# Reshaping a nanobody against ADP-ribose pyrophosphatase

An arginine projects from a surface loop of the target, ADP-ribose pyrophosphatase from Dehalococcoides, offering a binder a positive charge, a long side chain to lean on and a backbone open to hydrogen bonding. The starting nanobody uses all three. Every structure described here, and every gain, loss or lack of change, is estimated by computation rather than measured.

Target sequence: MVEKILSSHYIYCGNLVKLRKVTVELPSGKTAPRELVEHNPCVVVVALDTDGKLLMVKQYRLAAAQDMLELVAGSMDRGETPEESTRRELREEAGYKPNTLRRLGGFYSSPGFLTEYLYVLVATDLEYAPLTAEDTEDIEVFRYTPAEVKAMIANQQITDSKTLAGLMLYFSQTSG

Starting nanobody: EVQLVESGGGLVQAGGSLRLSCVASGITSGLPYMAWYRQPPGNERDWVATIGLLSTDYADSVKGRFTVSRDNAKNTLYLQMNSLEPEDTATYYCWDMIRDIWGQGTLVTVSS

Numbering runs sequentially along each chain, without an antibody scheme. The arginine is target R78, met by binder W47, D57 and Y58. The binder's CDR2 loop also reaches target R20, L36 and T115, while CDR1 rests on target P41 and CDR3 lies across target T81, P82, R103, Y117 and Y119.

All replacements are in the binder. Each design is made from, and compared with, the best so far, called the reference, which is initially the starting nanobody.

## Design 1: L54E and W95N

What happens when two hydrophobic side chains become polar?

Prediction: L54E with W95N is disfavored by the calculation. In the reference, L54 lies against target R20 and L36, and W95 covers target T81 and P82. The variant cannot be placed reliably, so lost nonpolar packing is only a plausible cause.

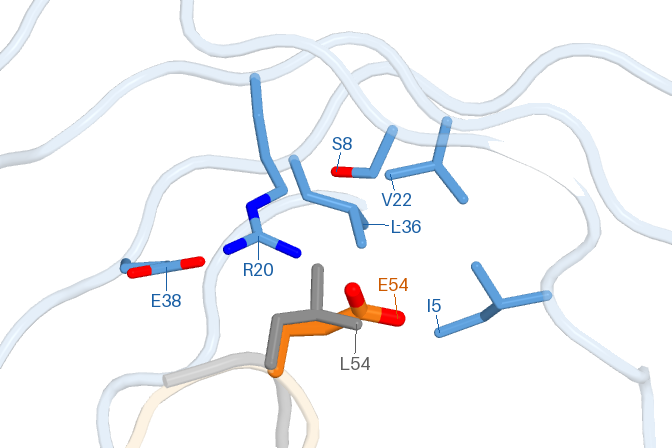
L54E is laid onto the earlier pose, with the old side chain gray, the new one orange and target residues, including R20, L36 and E38, blue. Each close-up shows one of several predicted models, with close polar atoms joined by dashes; the text follows the consensus of the predictions, so the two can differ.

## Design 2: L54N and W95H

How do a neutral amide and a smaller ring fare at the same positions?

Prediction: L54N with W95H is predicted to be harmful. Again no dependable pose emerges. Both pairs reduce hydrophobic surface, which suggests that at least one of these positions needs it.

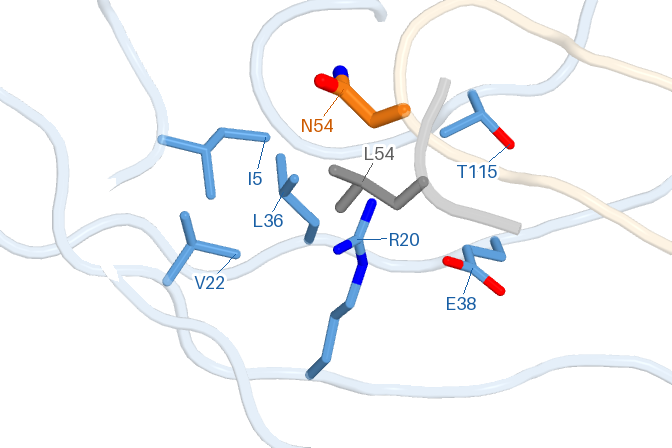
L54N is shown near target I5, R20 and L36.

## Design 3: L53A and S55T

What follows from trimming one CDR2 side chain and enlarging another?

Prediction: L53A with S55T is predicted to be harmless, and the reference stays. Alanine gives up most of the leucine's contact with target T115, while threonine settles against target E38, which serine only grazes. The changes may offset each other, or both may matter little.

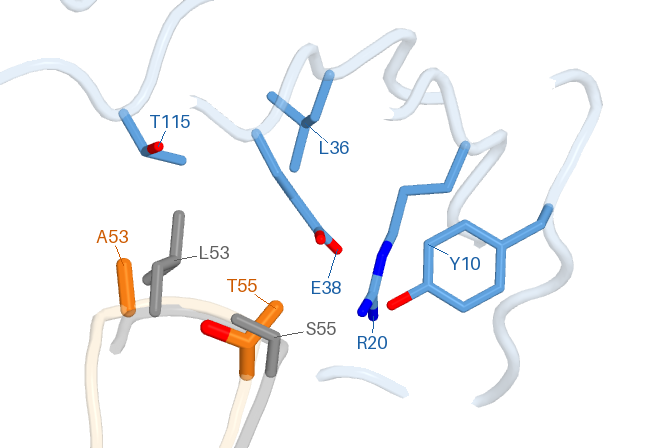
S55T and L53A appear with target Y10, E38 and T115.

## Design 4: S55R and D57W

How does CDR2 respond to two much larger side chains?

Prediction: The calculation disfavors S55R with D57W. Binder S55 only skims target Y10 and E38, but D57 forms a salt bridge with target R78 that tryptophan cannot make. With no trustworthy pose, the loss cannot be assigned to either replacement.

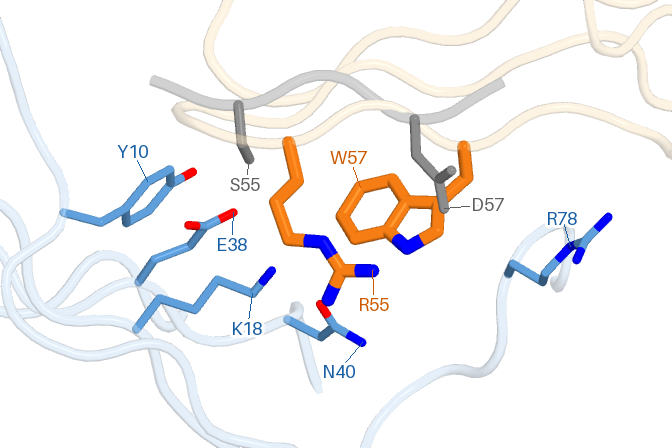
S55R and D57W are drawn with target E38, N40 and R78.

## Design 5: G30P and L53F

Do a proline in CDR1 and an aromatic ring in CDR2 make a difference?

Prediction: G30P with L53F is predicted to be neutral, and neither is kept. Proline brushes target V2, where glycine has no steady partner. Phenylalanine retains the contact with target T115 and adds target I5 and L36, yet this broader packing brings the pair no net benefit.

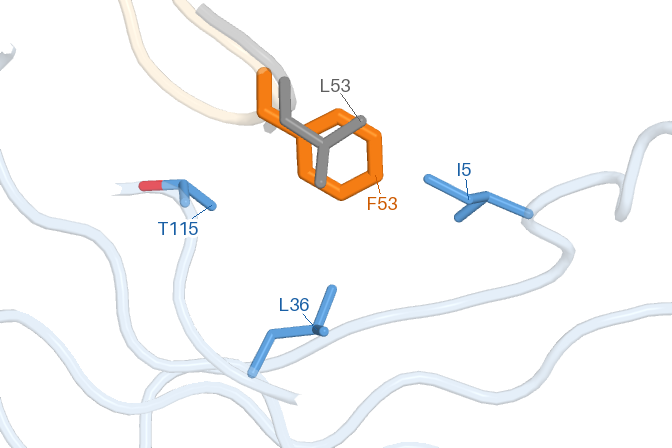
L53F is shown among target I5, L36 and T115.

## Design 6: S55N

What does an amide do in place of the hydroxyl at position 55?

Prediction: S55N is neither favored nor disfavored by the calculation. Like serine, asparagine only just reaches target E38, so one marginal polar contact appears to stand in for another.

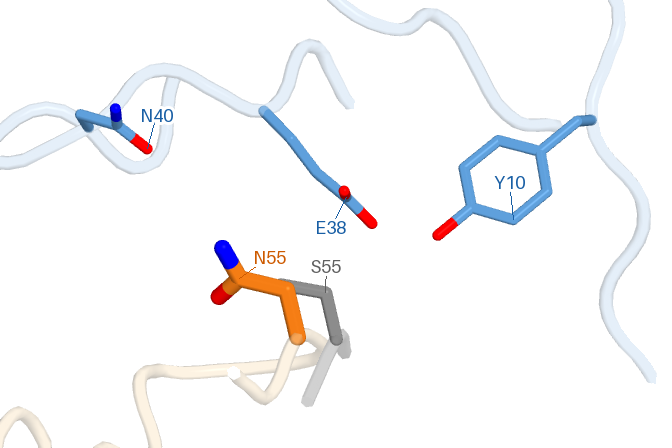
S55N appears beside target Y10, E38 and N40.

## Design 7: P32E

What is the effect of a negative charge in CDR1?

Prediction: P32E is predicted to be harmless but brings no gain. Proline and glutamate both make only glancing contact with target Y108, suggesting a position at the edge of the interface.

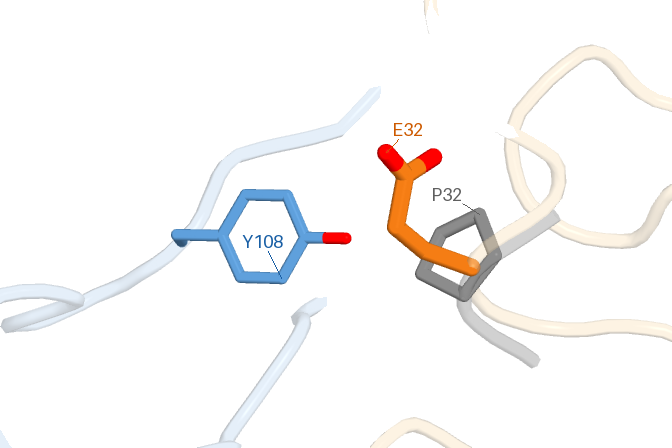
P32E is drawn next to target Y108.

## Design 8: G52L and S55R

What if arginine at 55 comes with leucine at 52?

Prediction: G52L with S55R is favored by the calculation and becomes the reference. Leucine rests on target P41, where glycine has no lasting contact. Arginine forms a salt bridge with target E38 and a hydrogen bond with target N40, despite the nearby positive charge of target K18.

Elsewhere, binder D57 loses its packing and salt bridge with target R78, and binder D100 no longer sits near the like charge of target E83. The new contacts plausibly outweigh the losses, though neither replacement is tested alone.

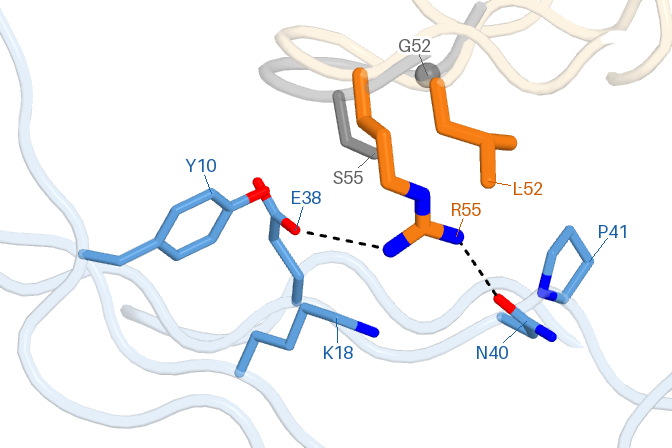
S55R and G52L are shown with target K18, E38, N40 and P41.

## Design 9: L52I and L54F

Does shape matter when two leucines give way to other hydrophobic residues?

Prediction: L52I with L54F is predicted to be harmful. Isoleucine still meets target P41. Phenylalanine keeps the packing against target I5 and R20 and adds target L36, but the backbone hydrogen bond to target R20 disappears. Although binder D57 regains target R78, binder R55 loses its salt bridge to target E38, which may be the costlier change.

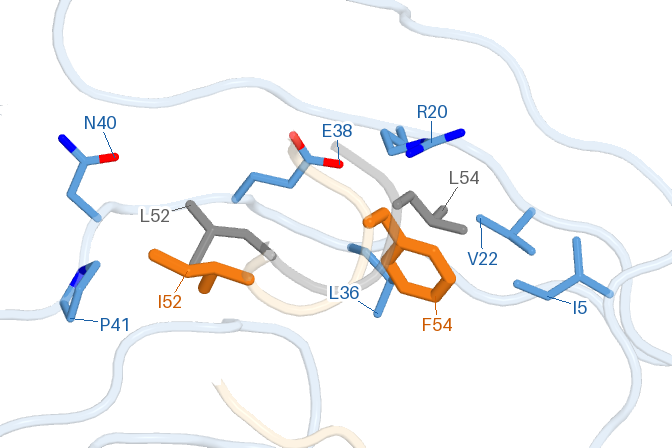
L54F and L52I appear with target I5, R20, L36 and P41.

## Design 10: Y33G

What happens when position 33 loses its side chain?

Prediction: Y33G is predicted to be harmless, and the reference is unchanged. The tyrosine's packing against target P41 and Y117 vanishes, as does its hydrogen bond to the backbone of target T115. Other residues may compensate: binder D57 meets target R78, binder I98 meets target Y119, and the backbone hydrogen bond of binder M97 moves from target Y119 to R103.

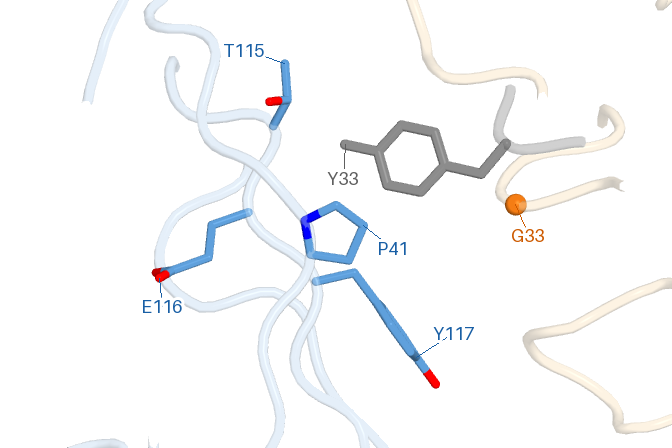
Y33G is shown with target P41, T115 and Y117.

## Design 11: D57E

Does lengthening an acidic side chain by one carbon matter?

Prediction: D57E is disfavored by the calculation. In the reference, D57 hardly reaches target R78, so a longer acid might seem useful. The variant has no reliable pose, however, and the contacts do not explain the result.

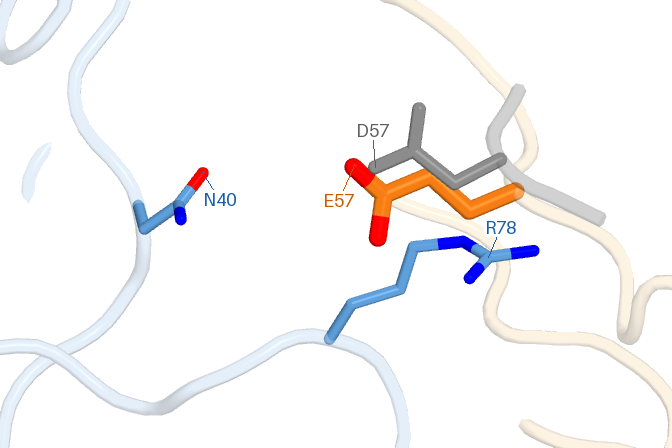
D57E is drawn near target N40 and R78.

## Design 12: Y33L and L54I

How do leucine at 33 and isoleucine at 54 fare together?

Prediction: Y33L with L54I is predicted to be helpful, and both pass into the new reference. Leucine keeps the contact with target P41 while giving up target Y117 and T115. Isoleucine stays against target I5 and R20, without the backbone hydrogen bond. Binder I98 gains packing against target Y108. A better overall fit is possible, but the contacts offer no clear explanation.

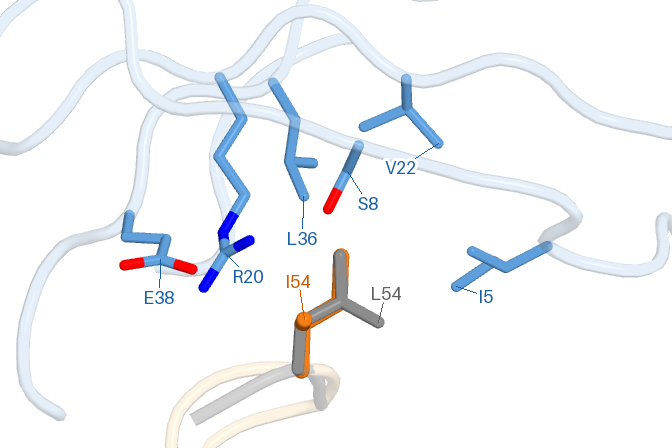
L54I appears among target I5, R20, V22 and L36.

## Design 13: A59M

What does a longer side chain do beside target R78?

Prediction: A59M is predicted to be neutral and is not carried forward. Methionine, like alanine, merely brushes target R78. Binder D57 gains packing against that arginine, with no evident benefit.

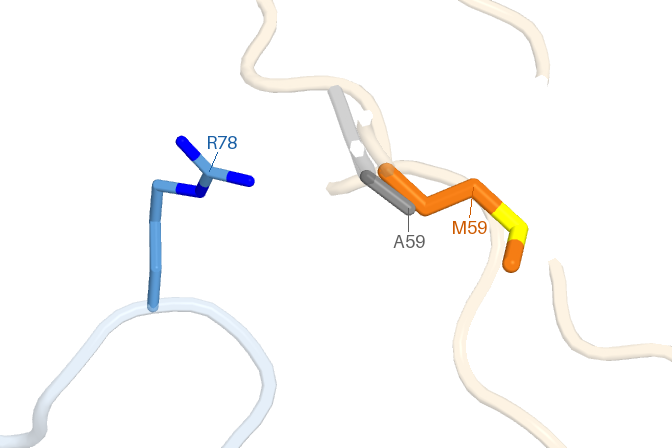
A59M is shown beside target R78.

## Design 14: D100Y

What comes of exchanging a CDR3 acid for an aromatic residue?

Prediction: The calculation favors D100Y, which joins the reference. Aspartate offers a salt bridge to target R103. Tyrosine instead lies against target P82, R103 and Y119 and hydrogen bonds to target E83. A broad ring with a polar tip seems to suit this mixed patch better than a charge does.

This single replacement earns the credit, although part of its effect may be indirect. Binder L52 now packs against target T115 and binder R55 against target E38, while binder I98 loses its packing with target Y108.

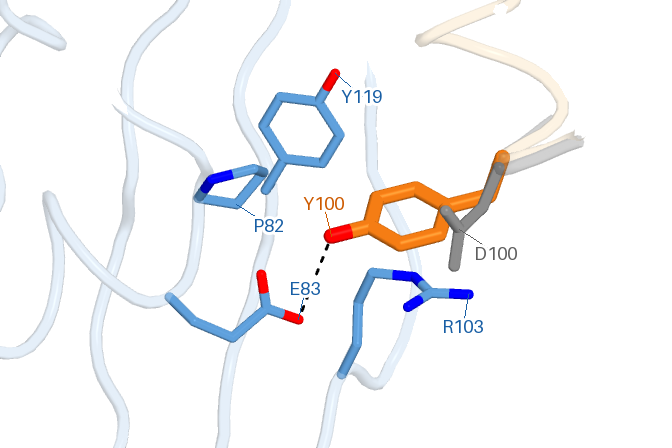
D100Y is drawn with target P82, E83, R103 and Y119.

## Design 15: L52W and R55T

What if position 52 grows while position 55 shrinks?

Prediction: L52W with R55T is strongly disfavored by the calculation. Tryptophan keeps the contact with target T115, adds target P41 and hydrogen bonds to the backbone of target H39. Threonine hydrogen bonds to target E38 but lacks the arginine's salt bridge there and its bond to target N40. Binder D57 recovers its salt bridge with target R78, to no avail. Losing the arginine is a likely cost, though the tryptophan's bulk may contribute.

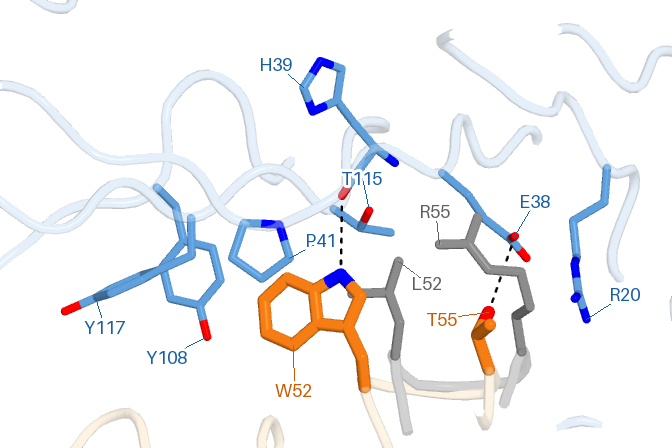
L52W and R55T appear with target E38, H39, P41 and T115.

## Design 16: L33T and Y100F

What happens when position 33 gains a hydroxyl and position 100 loses one?

Prediction: L33T with Y100F is predicted to be very harmful. No credible pose is found. Threonine offers less nonpolar surface than the leucine that meets target P41, and phenylalanine cannot hydrogen bond to target E83. Since glycine is tolerated at 33 in an earlier reference, suspicion leans toward Y100F, without proof.

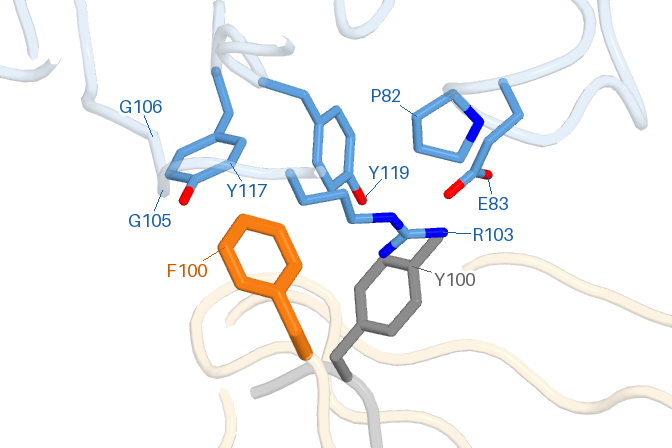
Y100F is shown near target P82, E83, R103, Y117 and Y119.

## Design 17: L52E and Y100F

How does phenylalanine at 100 fare alongside an acid at 52?

Prediction: The calculation strongly disfavors L52E with Y100F. The ring still lies against target P82, R103 and Y119, but the hydrogen bond to target E83 is gone. Glutamate retains little of the leucine's contact with target T115, and binder R55 loses its salt bridge with target E38. Any of these losses could matter, and new contacts from binder L53 to target I5 and binder D57 to target R78 do not make up for them.

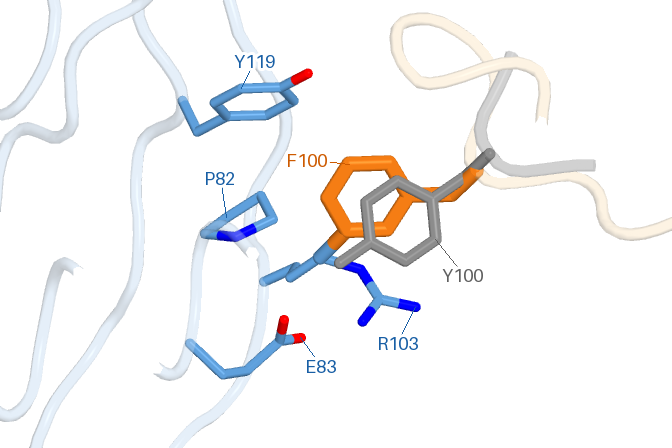
Y100F is drawn among target P82, E83, R103 and Y119.

## Design 18: A59M

Does methionine at 59 behave differently with Y100 present?

Prediction: A59M is again predicted to be harmless, and the reference stands. Alanine's faint contact with target R78 gives way to no steady contact. Binder D57 gains packing against target R78, while binder Y37 loses its hydrogen bond to target G79 and binder W95 its packing with target T81, with little net effect.

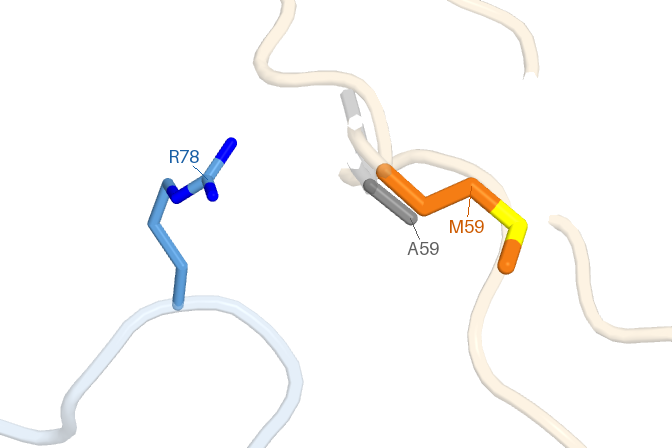
A59M appears with target R78.

## The resulting nanobody

The best design is design 14, which carries Y33L, G52L, L54I, S55R and D100Y. It is strongly favored over the start by the calculation, and its interface is modelled with confidence.

Final sequence: EVQLVESGGGLVQAGGSLRLSCVASGITSGLPLMAWYRQPPGNERDWVATILLIRTDYADSVKGRFTVSRDNAKNTLYLQMNSLEPEDTATYYCWDMIRYIWGQGTLVTVSS

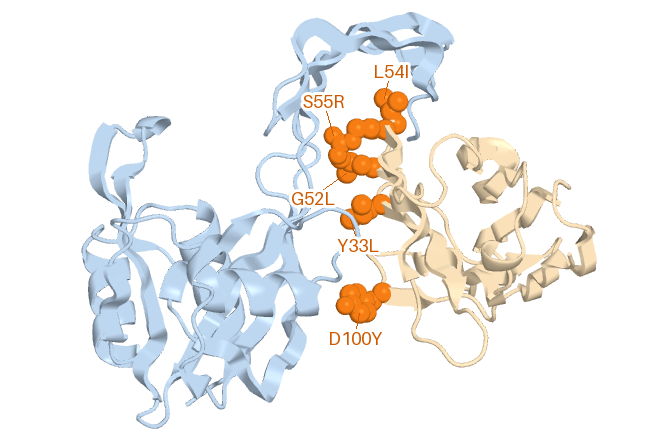
The whole complex is shown with the target pale blue, the binder pale orange and the side chains that differ from the start as orange spheres.

## What this target wants from a binder

The predictions favor tyrosine at binder position 100, with its ring against target P82, R103 and Y119 and its hydroxyl at target E83. They also favor arginine at 55, reaching target E38 and N40, in company with leucine at 52 near target P41 and T115. Every design seen to lose that salt bridge is disfavored, although arginine paired with D57W is disfavored too.

Medium aliphatic side chains complete the favored set: leucine at 33 on target P41, and isoleucine at 54 on target I5 and R20. Binder Y37, W47, Y58, D60 and W95 hold the target loop from R78 to T81, while binder M97 and I98 meet target Y119 and Y117. Of these supporting residues, only W95 is ever replaced. Binder positions 30, 32, 53 and 59 tolerate the replacements tried, without gain.

The predictions argue against making 54 and 95 polar together, against glutamate at 57, and against the pairs containing D57W, L54F, Y100F or a replacement of L52. Most of these warnings come from paired changes, so individual blame remains uncertain. Added contacts alone are a poor guide: the calculation favors moderate hydrophobic packing that leaves the polar links to target E38 and E83 intact.